# Refining an antibody Fv against a DUF2267 protein

The starting design is an antibody Fv, made of heavy-chain (HC) and light-chain (LC) variable domains. It sits across a helical surface and an adjoining loop of its target, a DUF2267 domain-containing protein from the Parcubacteria group. All structures and binding outcomes here are computed, with no experimental measurements behind them.

Target sequence: MNTNTQTNKSEIRKNIIELFEIEKLPEEKREEAITRIGSIIFQSVLIKSLPALNEKDLAEYEKMMDDHVDADVLLDFLFEKIPNFLQIVAEESENFRKESAEVLEQTN

Starting design: VH: EVQLVQSGAEVKKPGASVKVSCKASGYTLIFSVMHWVRQAPGQGLEWIGYIKPRTGKTTYARKFQGRVTMTADTSTSTVYMELSSLRSEDTAVYYCARGTFIRFFVFDYWGQGTLVTVSS VL: DVQVTQSPSSLSASVGDRVTITCRSSQSLQKSNGSNSLSWYLHKPGKAPQLLIYEASIRASGVPDRFSGSGSGTDFTLTISSLQPEDFATYYCQQYRSKPLTFGQGTKVEIK

Computed backbone of the complex, before any changes:
Amino acid sequence: MNTNTQTNKSEIRKNIIELFEIEKLPEEKREEAITRIGSIIFQSVLIKSLPALNEKDLAEYEKMMDDHVDADVLLDFLFEKIPNFLQIVAEESENFRKESAEVLEQTN
Amino acid sequence: EVQLVQSGAEVKKPGASVKVSCKASGYTLIFSVMHWVRQAPGQGLEWIGYIKPRTGKTTYARKFQGRVTMTADTSTSTVYMELSSLRSEDTAVYYCARGTFIRFFVFDYWGQGTLVTVSS
Amino acid sequence: DVQVTQSPSSLSASVGDRVTITCRSSQSLQKSNGSNSLSWYLHKPGKAPQLLIYEASIRASGVPDRFSGSGSGTDFTLTISSLQPEDFATYYCQQYRSKPLTFGQGTKVEIK
């Protein structure tokens, strides 16, 4: 069991649940919502983070993608190579929450 | 918004080469990959290969190895596919298709297609 | 090479019908984490293909809820729960578990 991987995934998951008030959704829709929101946030985080990787680490990232590695392996790599990666995740999570709230306000 | 705009239709004779361009906009080309896929008349889709624009590294399907060359010009956000030693069975619509750095092999945006006709 | 085979090759259906298309892979497309490397595309004459489903069951952004994917390992299904006039197209499955990437032969859906 990889304790660092599980701890980091658990922190991201907890942040999504709290920030987007997932517990207010019907129970059967919660996992889909967490997965969808997590995917959007991860995509934003990755776009923002990739330019910060040095050439050696970026080449390793590309090789992992070319070799069809799982998202968990990529997540572990990013946590290892990017200082404050979890903070970046938290910031992008908050940015997405704000954008979602703004869209909701405009339609109300 | 992401757009992939390809060069216009080409008519070629057997034995010639064709070079198709794909101009990308609305995203950062070097943090993506570009695939090429073709469809011959009355046939399905066939994967040709892909290029990583950041490095220029390519991977080609075995069927096209030796006849296809893909290149990228990051300064113009343009990817090229050149197919040489053309045969009549190379008549097809050729598509560029984007993979992201998150999912290299899922094609979320496609170019409009370029018809290449090979006839004597 | 991994081959994927679709069934049927073509079908005719009316607006409102439930349509099911199958895709069978010569090798398992399942990764160690349980995800399946299979996507579905919609292709209309004169248009670019459009991504519908990836990872066998995840709907791409902007794709209507009537489209769903299911299956695991070697057997996969695309379902259109209530066919609409704009769903007249050819549908392709595509495996991306290994190179070369390969497409099914396509399923042409014609509206009666």
């Amino acid at each position: 069991m990889n304790t660092n991987t599980q701890t980091n995934k658990s922190e991201i998951r907890k942040n999504i649940i709290e920030l987007f008030e997932i517990e207010k959704l019907p129970e059967e829709k919660r996992e889909e919502a967490i997965t969808r929101i997590g995917s959007i946030i991860f995509q934003s985080v990755l776009i923002k983070s990739l330019p910060a990787l040095n050439e050696k680490d970026l080449a390793e990232y590309e090789k992992m993608m070319d070799d069809h590695v799982d998202a968990d392996v990529l997540l572990d790599f990013l946590f290892e190579k990017i200082p404050n990666f979890l903070q970046i995740v938290a910031e992008e999570s908050e940015n997405f929450r704000k954008e979602s709230a703004e869209v909701l306000e405009q339609t109300n | 918004e992401v757009q992939l705009v390809q060069s216009g239709a080409e008519v070629k004779k057997p034995g010639a080469s064709v070079k198709v361009s794909c101009k990308a906009s609305g995203y950062t080309l070097i943090f993506s990959v570009m695939h090429w896929v073709r469809q011959a008349p009355g046939q399905g889709l066939e994967w040709i290969g892909y290029i990583k624009p950041r490095t220029g590294k390519t991977t080609y399907a075995r069927k096209f190895q030796g006849r296809v060359t893909m290149t990228a010009d990051t300064s113009t956000s343009t990817v090229y596919m050149e197919l040489s030693s053309l045969r009549s069975e190379d008549t097809a619509v050729y598509y560029c298709a984007r993979g992201t750095f998150i999912r290299f092999f899922v094609f979320d945006y496609w170019g409009q297609g370029t018809l290449v006709t090979v006839s004597s | 090479d991994v081959q994927v085979t679709q069934s049927p090759s073509s079908l005719s259906a009316s607006v409102g019908d439930r349509v099911t298309i199958t895709c069978r892979s010569s090798q398992s497309l399942q990764k160690s984490n349980g995800s399946n490397s299979l996507s579905w595309y919609l292709h209309k004459p004169g248009k670019a293909p459009q991504l519908l489903i990836y990872e066998a069951s995840i709907r791409a952004s902007g794709v209507p809820d009537r489209f769903s994917g299911s299956g695991s390992g070697t057997d996969f299904t695309l379902t259109i729960s209530s066919l609409q006039p704009e769903d007249f197209a050819t549908y392709y499955c595509q495996q991306y578990r290994s190179k070369p990437l390969t497409f099914g032969q396509g399923t042409k859906v014609e509206i009666k």

Numbering runs sequentially along each chain rather than following an antibody scheme. HC F31, F101 and I102 cover a hydrophobic patch around target L46 and L50, while HC F104 lies against target M65 and D66. HC R54 forms salt bridges with target E55 and E62, and the LC meets target D66, H68 and D70.

## Step 1: HC F31->Y and HC R54->T

HC F31 rests on target L50, P51 and L58, and HC R54 touches L58 while pairing with the glutamates. Should both swaps be made, recognition of the target is predicted to deteriorate.

The variant cannot be placed reliably, so its contacts are unknown. Threonine cannot form salt bridges, and tyrosine brings a hydroxyl to an oily patch, so either could be responsible. The starting design stays.

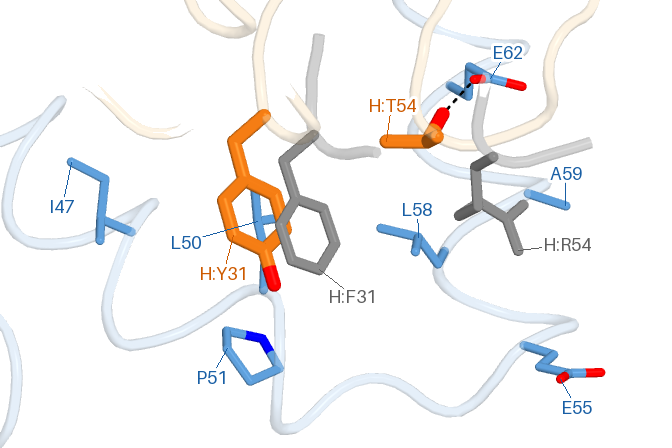
HC F31->Y and R54->T near target L50, P51, E55, L58 and E62, with old side chains gray, new ones orange and target residues blue. Here and below, any dashes link polar atoms that lie close in one sampled model; the text counts only contacts that most of the models share.

## Step 2: LC N33->S

LC N33, in CDR-L1, leans against target D70. The modeled complex suggests that this swap tightens binding relative to the starting design.

Serine hydrogen-bonds to D70 through both its side chain and its backbone, and the backbone of LC S32 joins in. A smaller residue probably lets the loop bring its donors closer to the carboxylate. The swap is kept.

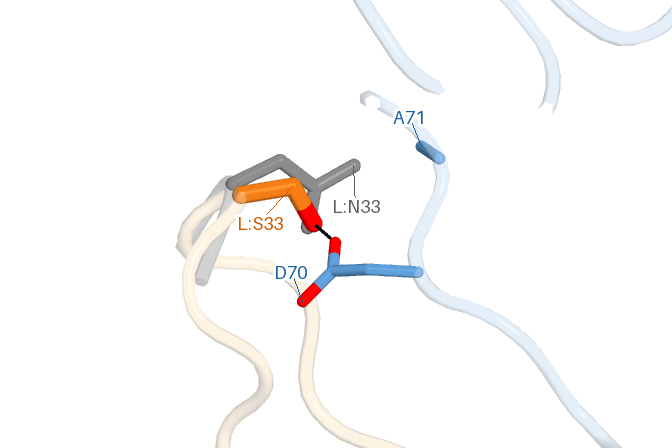
LC N33->S beside target D70 and A71, with the old binder laid onto the new pose.

## Step 3: HC I102->Y

HC I102, in CDR-H3, touches target Q43, L46 and I47. Given tyrosine here, the model would expect improved binding.

The ring covers target L46, I47 and L50, and HC T55 gains a hydrogen bond to target E62, although the recent bonds to D70 disappear. Broader hydrophobic cover may be the advantage in this pose. The swap is carried forward.

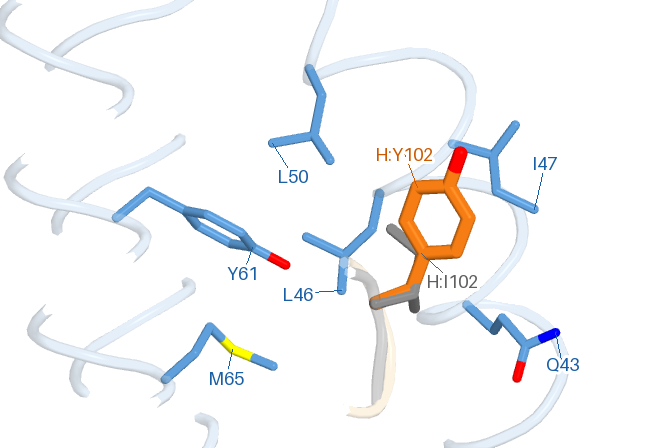
HC I102->Y among target Q43, L46, I47 and L50.

## Step 4: HC F101->L

HC F101 nestles among target L50, L58, Y61 and E62, with its backbone hydrogen-bonded to Y61. Taken on its own, the swap appears binding-neutral in the model.

Leucine keeps only the L50 contact and the backbone bond. These may be the parts that matter, or new LC hydrogen bonds to target H68 may compensate. Phenylalanine stays.

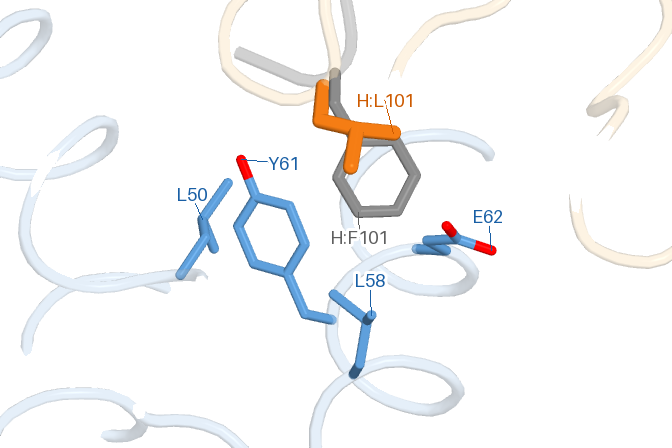
HC F101->L beside target L50, L58, Y61 and E62.

## Step 5: HC R103->H and LC K99->Y

HC R103 hydrogen-bonds to target Q43, while LC K99 holds target D66 by a salt bridge and a bond to its backbone. Should both be swapped, recognition is expected to weaken.

The pose shifts, histidine only grazes target M65, and tyrosine finds no lasting partner. Losing those polar links is a plausible cause, but the cost cannot be assigned to one swap. Neither is kept.

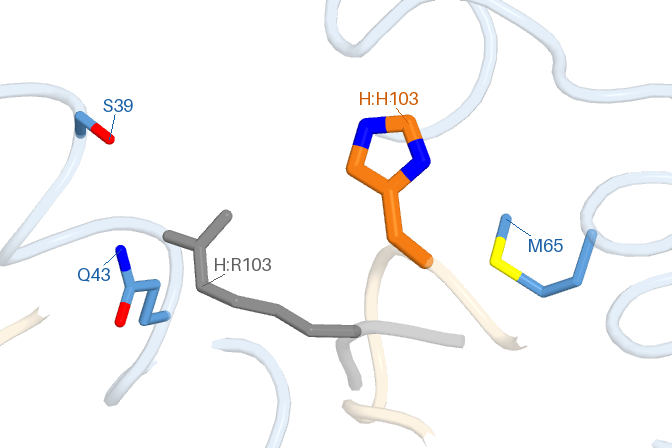
HC R103->H near target S39, Q43 and M65.

## Step 6: HC R103->S

This time HC R103, the partner of target Q43, changes alone. The modeled complex suggests that serine leaves binding about level with the best design so far.

Serine merely brushes target M65, and the pose shifts to bring HC F31 against target L50, P51 and L58. The bond to Q43 seems dispensable, at least when other contacts can make up for it. Arginine remains.

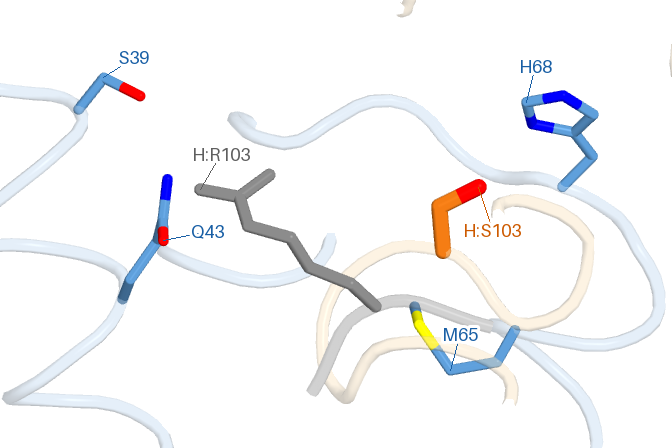
HC R103->S near target S39, Q43, M65 and H68.

## Step 7: HC R103->K

Lysine preserves the charge of HC R103 but shortens the side chain that reaches target Q43. Given this swap, the model would expect diminished binding.

Lysine loses the bond and hardly meets target M65. Serine loses the same bond without penalty, so that contact does not explain the difference. Charge alone apparently cannot stand in for arginine, and the swap is dropped.

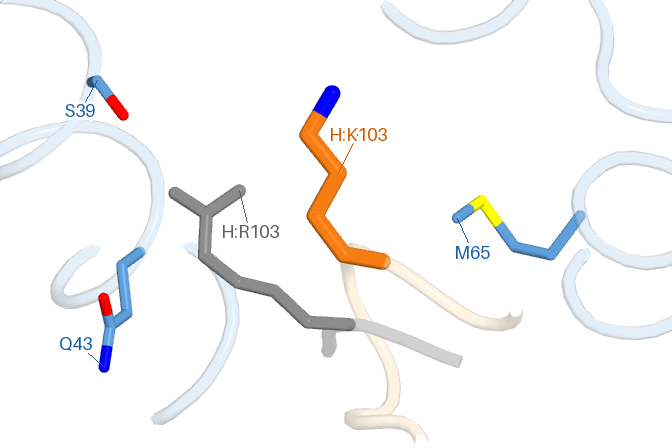
HC R103->K near target S39, Q43 and M65.

## Step 8: LC S57->F

LC S57, in CDR-L2, makes only glancing contact with target R36. By itself, phenylalanine appears to leave predicted binding unchanged.

The ring lies against target E32, T35 and R36, and its backbone bonds to R36, while HC Y102 loses touch with target L50. Covering a polar patch probably offers little hydrophobic reward. Serine stays.

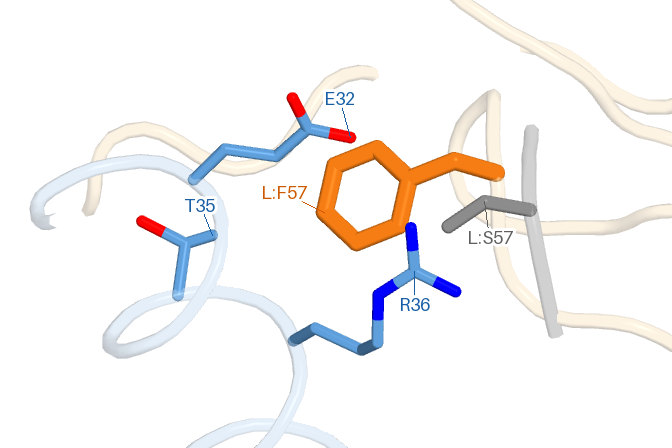
LC S57->F beside target E32, T35 and R36.

## Step 9: HC F105->S

HC F105 rests against target H68. Should it become serine, recognition is predicted to continue much as before.

In a shifted pose, serine hydrogen-bonds to H68 through its side chain and backbone. Histidine is both aromatic and polar, so one kind of interaction may simply replace another. The swap is not adopted.

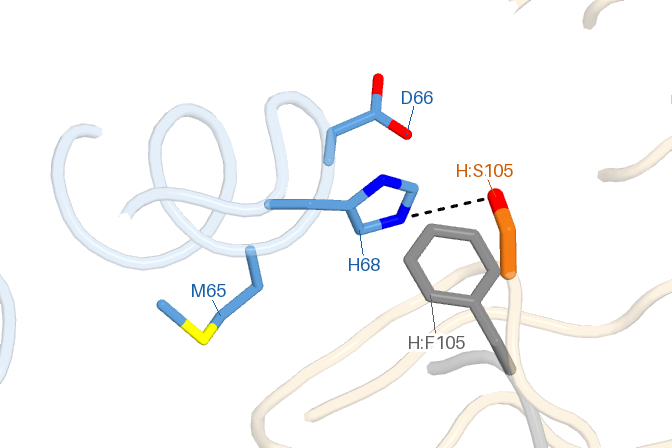
HC F105->S near target M65, D66 and H68.

## Step 10: LC I58->L

LC I58 touches target R36 and I40. The modeled complex suggests that leucine makes no real difference to binding.

It keeps I40 and lets go of R36. Similar size and hydrophobicity likely make the isomers interchangeable here. The best design so far is unchanged.

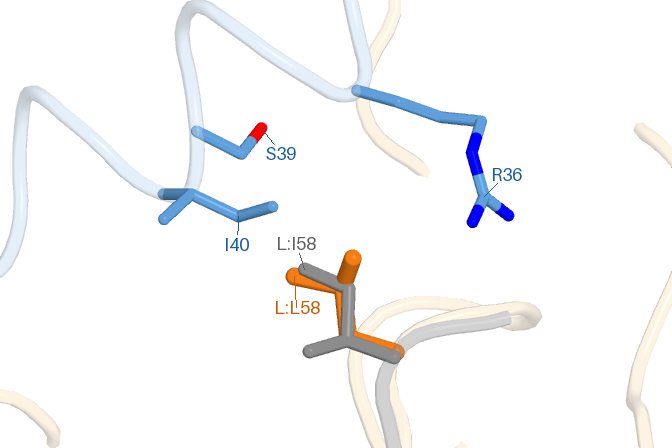
LC I58->L beside target R36, S39 and I40.

## Step 11: HC Y102->R

HC Y102 covers target L46, I47 and L50. Given arginine in its place, the model would expect weaker binding.

Arginine lies along target F42 and L46, and HC K52 loses its salt bridge to target D66. Placing a charge among nonpolar side chains is probably costly. Tyrosine is retained.

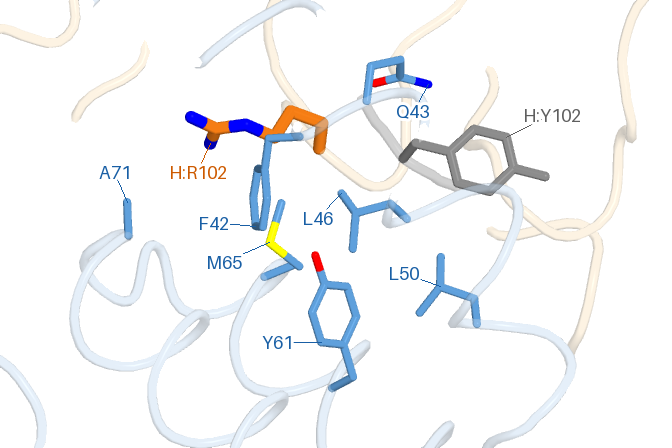
HC Y102->R among target F42, Q43, L46 and L50.

## Step 12: HC I30->Y and LC S37->L

HC I30 has no consistent target contact, and LC S37 only skims target H68. Taken together, the swaps appear to favor binding in the model.

Tyrosine hydrogen-bonds to target E55, and leucine settles against H68. The pose shifts, seating HC F31 on target L50, P51 and L58, while HC T55 releases target E62. The longer side chains may close gaps at separate parts of the interface, though their individual shares are unknown. Both are carried forward.

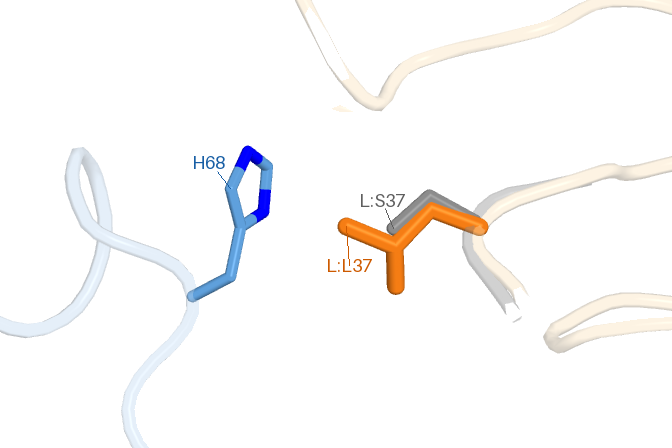
LC S37->L beside target H68, with the old binder laid onto the new pose.

## Step 13: HC Y102->I

In the shifted pose, HC Y102 touches target F42, A71 and L74 and bonds to the backbone of A71. Should isoleucine return, recognition is expected to hold steady.

Isoleucine contacts target F42, Q43 and L46. Tyrosine's advantage in step 3 thus seems to depend on its surroundings, and here either residue finds hydrophobic partners. Tyrosine stays.

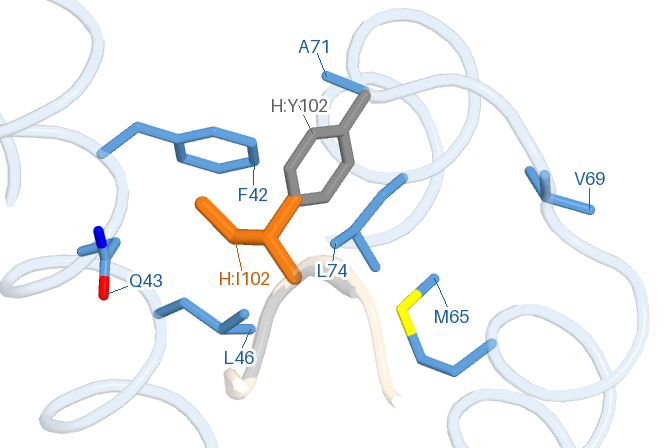
HC Y102->I among target F42, Q43, L46, A71 and L74.

## Step 14: HC D108->G and LC S33->R

HC D108 has no regular partner on the target, whereas LC S33 again hydrogen-bonds to target D70. The modeled complex suggests that the pair loosens binding relative to the best design so far.

Despite its complementary charge, arginine scarcely contacts D70, and HC Y50 loses its bond to target D66. Arginine may be too bulky, or glycine may unsettle the base of CDR-H3. Both swaps are set aside.

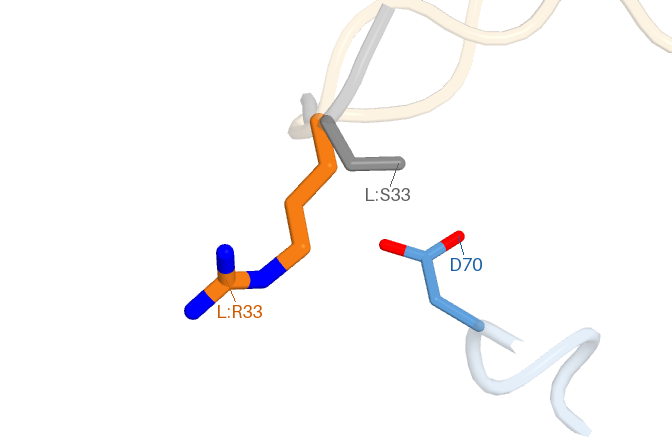
LC S33->R beside target D70.

## Step 15: HC F104->D and HC F105->H

HC F104 sits against target Y61, E62 and M65, and HC F105 against target D66 and H68. Given both swaps, the model would expect greatly diminished binding.

Aspartate still touches M65 and bonds to the backbone of D66, but sits close to that residue's negative charge. Histidine keeps H68 and bonds to D66, while the HC K52 salt bridge to D66 is lost. Charge repulsion and lost aromatic packing at HC 104 are the likelier causes, since HC 105 tolerates serine in step 9, but neither swap is tested alone. Neither is kept.

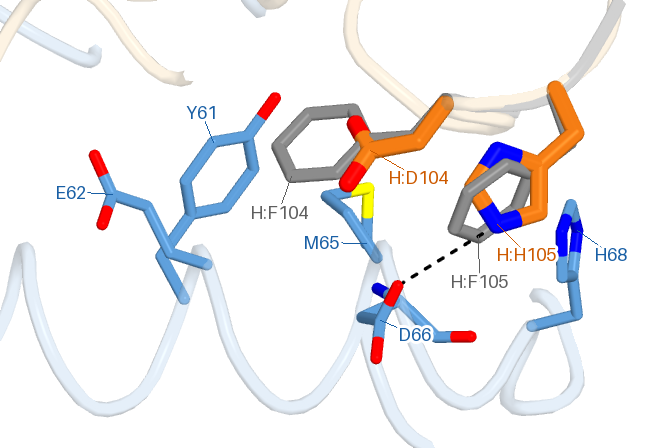
HC F104->D and F105->H among target Y61, E62, M65, D66 and H68.

## The best design overall

The design from step 12 ranks highest and is predicted to bind far better than the start, with a confidently modeled interface. It carries HC I30->Y, HC I102->Y, LC N33->S and LC S37->L.

Final design: VH: EVQLVQSGAEVKKPGASVKVSCKASGYTLYFSVMHWVRQAPGQGLEWIGYIKPRTGKTTYARKFQGRVTMTADTSTSTVYMELSSLRSEDTAVYYCARGTFYRFFVFDYWGQGTLVTVSS VL: DVQVTQSPSSLSASVGDRVTITCRSSQSLQKSSGSNLLSWYLHKPGKAPQLLIYEASIRASGVPDRFSGSGSGTDFTLTISSLQPEDFATYYCQQYRSKPLTFGQGTKVEIK

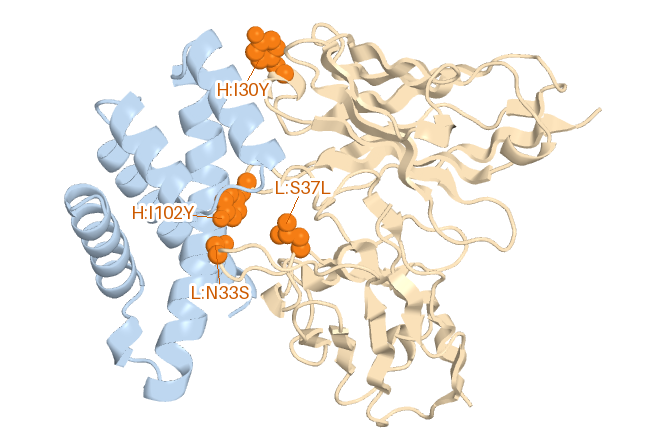
The whole final complex, with the target pale blue, the binder pale orange and side chains that differ from the start as orange spheres.

## What this target wants from a binder

The predictions favor hydrophobic side chains over the target's helices: HC F31 and F101 around target L50, HC Y102 by target F42 and L74, and HC F104 on target Y61 and M65. Leucine also serves at HC 101, as does isoleucine at HC 102 in the final design.

Around that core, the favored design meets the target's acids with hydrogen-bond donors and positive charges. HC Y30 and R54 engage target E55, HC R54 also reaches target E62, and HC Y50 and K52 hold target D66. At the target loop, the predictions favor a small donor at LC 33 facing D70. Leucine at LC 37, tested only alongside HC Y30, lies against target H68.

The models argue against arginine at HC 102 and lysine at HC 103. Paired swaps also suggest avoiding an acid near target D66, a bulky residue at LC 33, and the loss of the HC R54 salt bridges. Extra contact from CDR-L2 brings no predicted gain, so matching the local chemistry appears to matter more than enlarging the interface.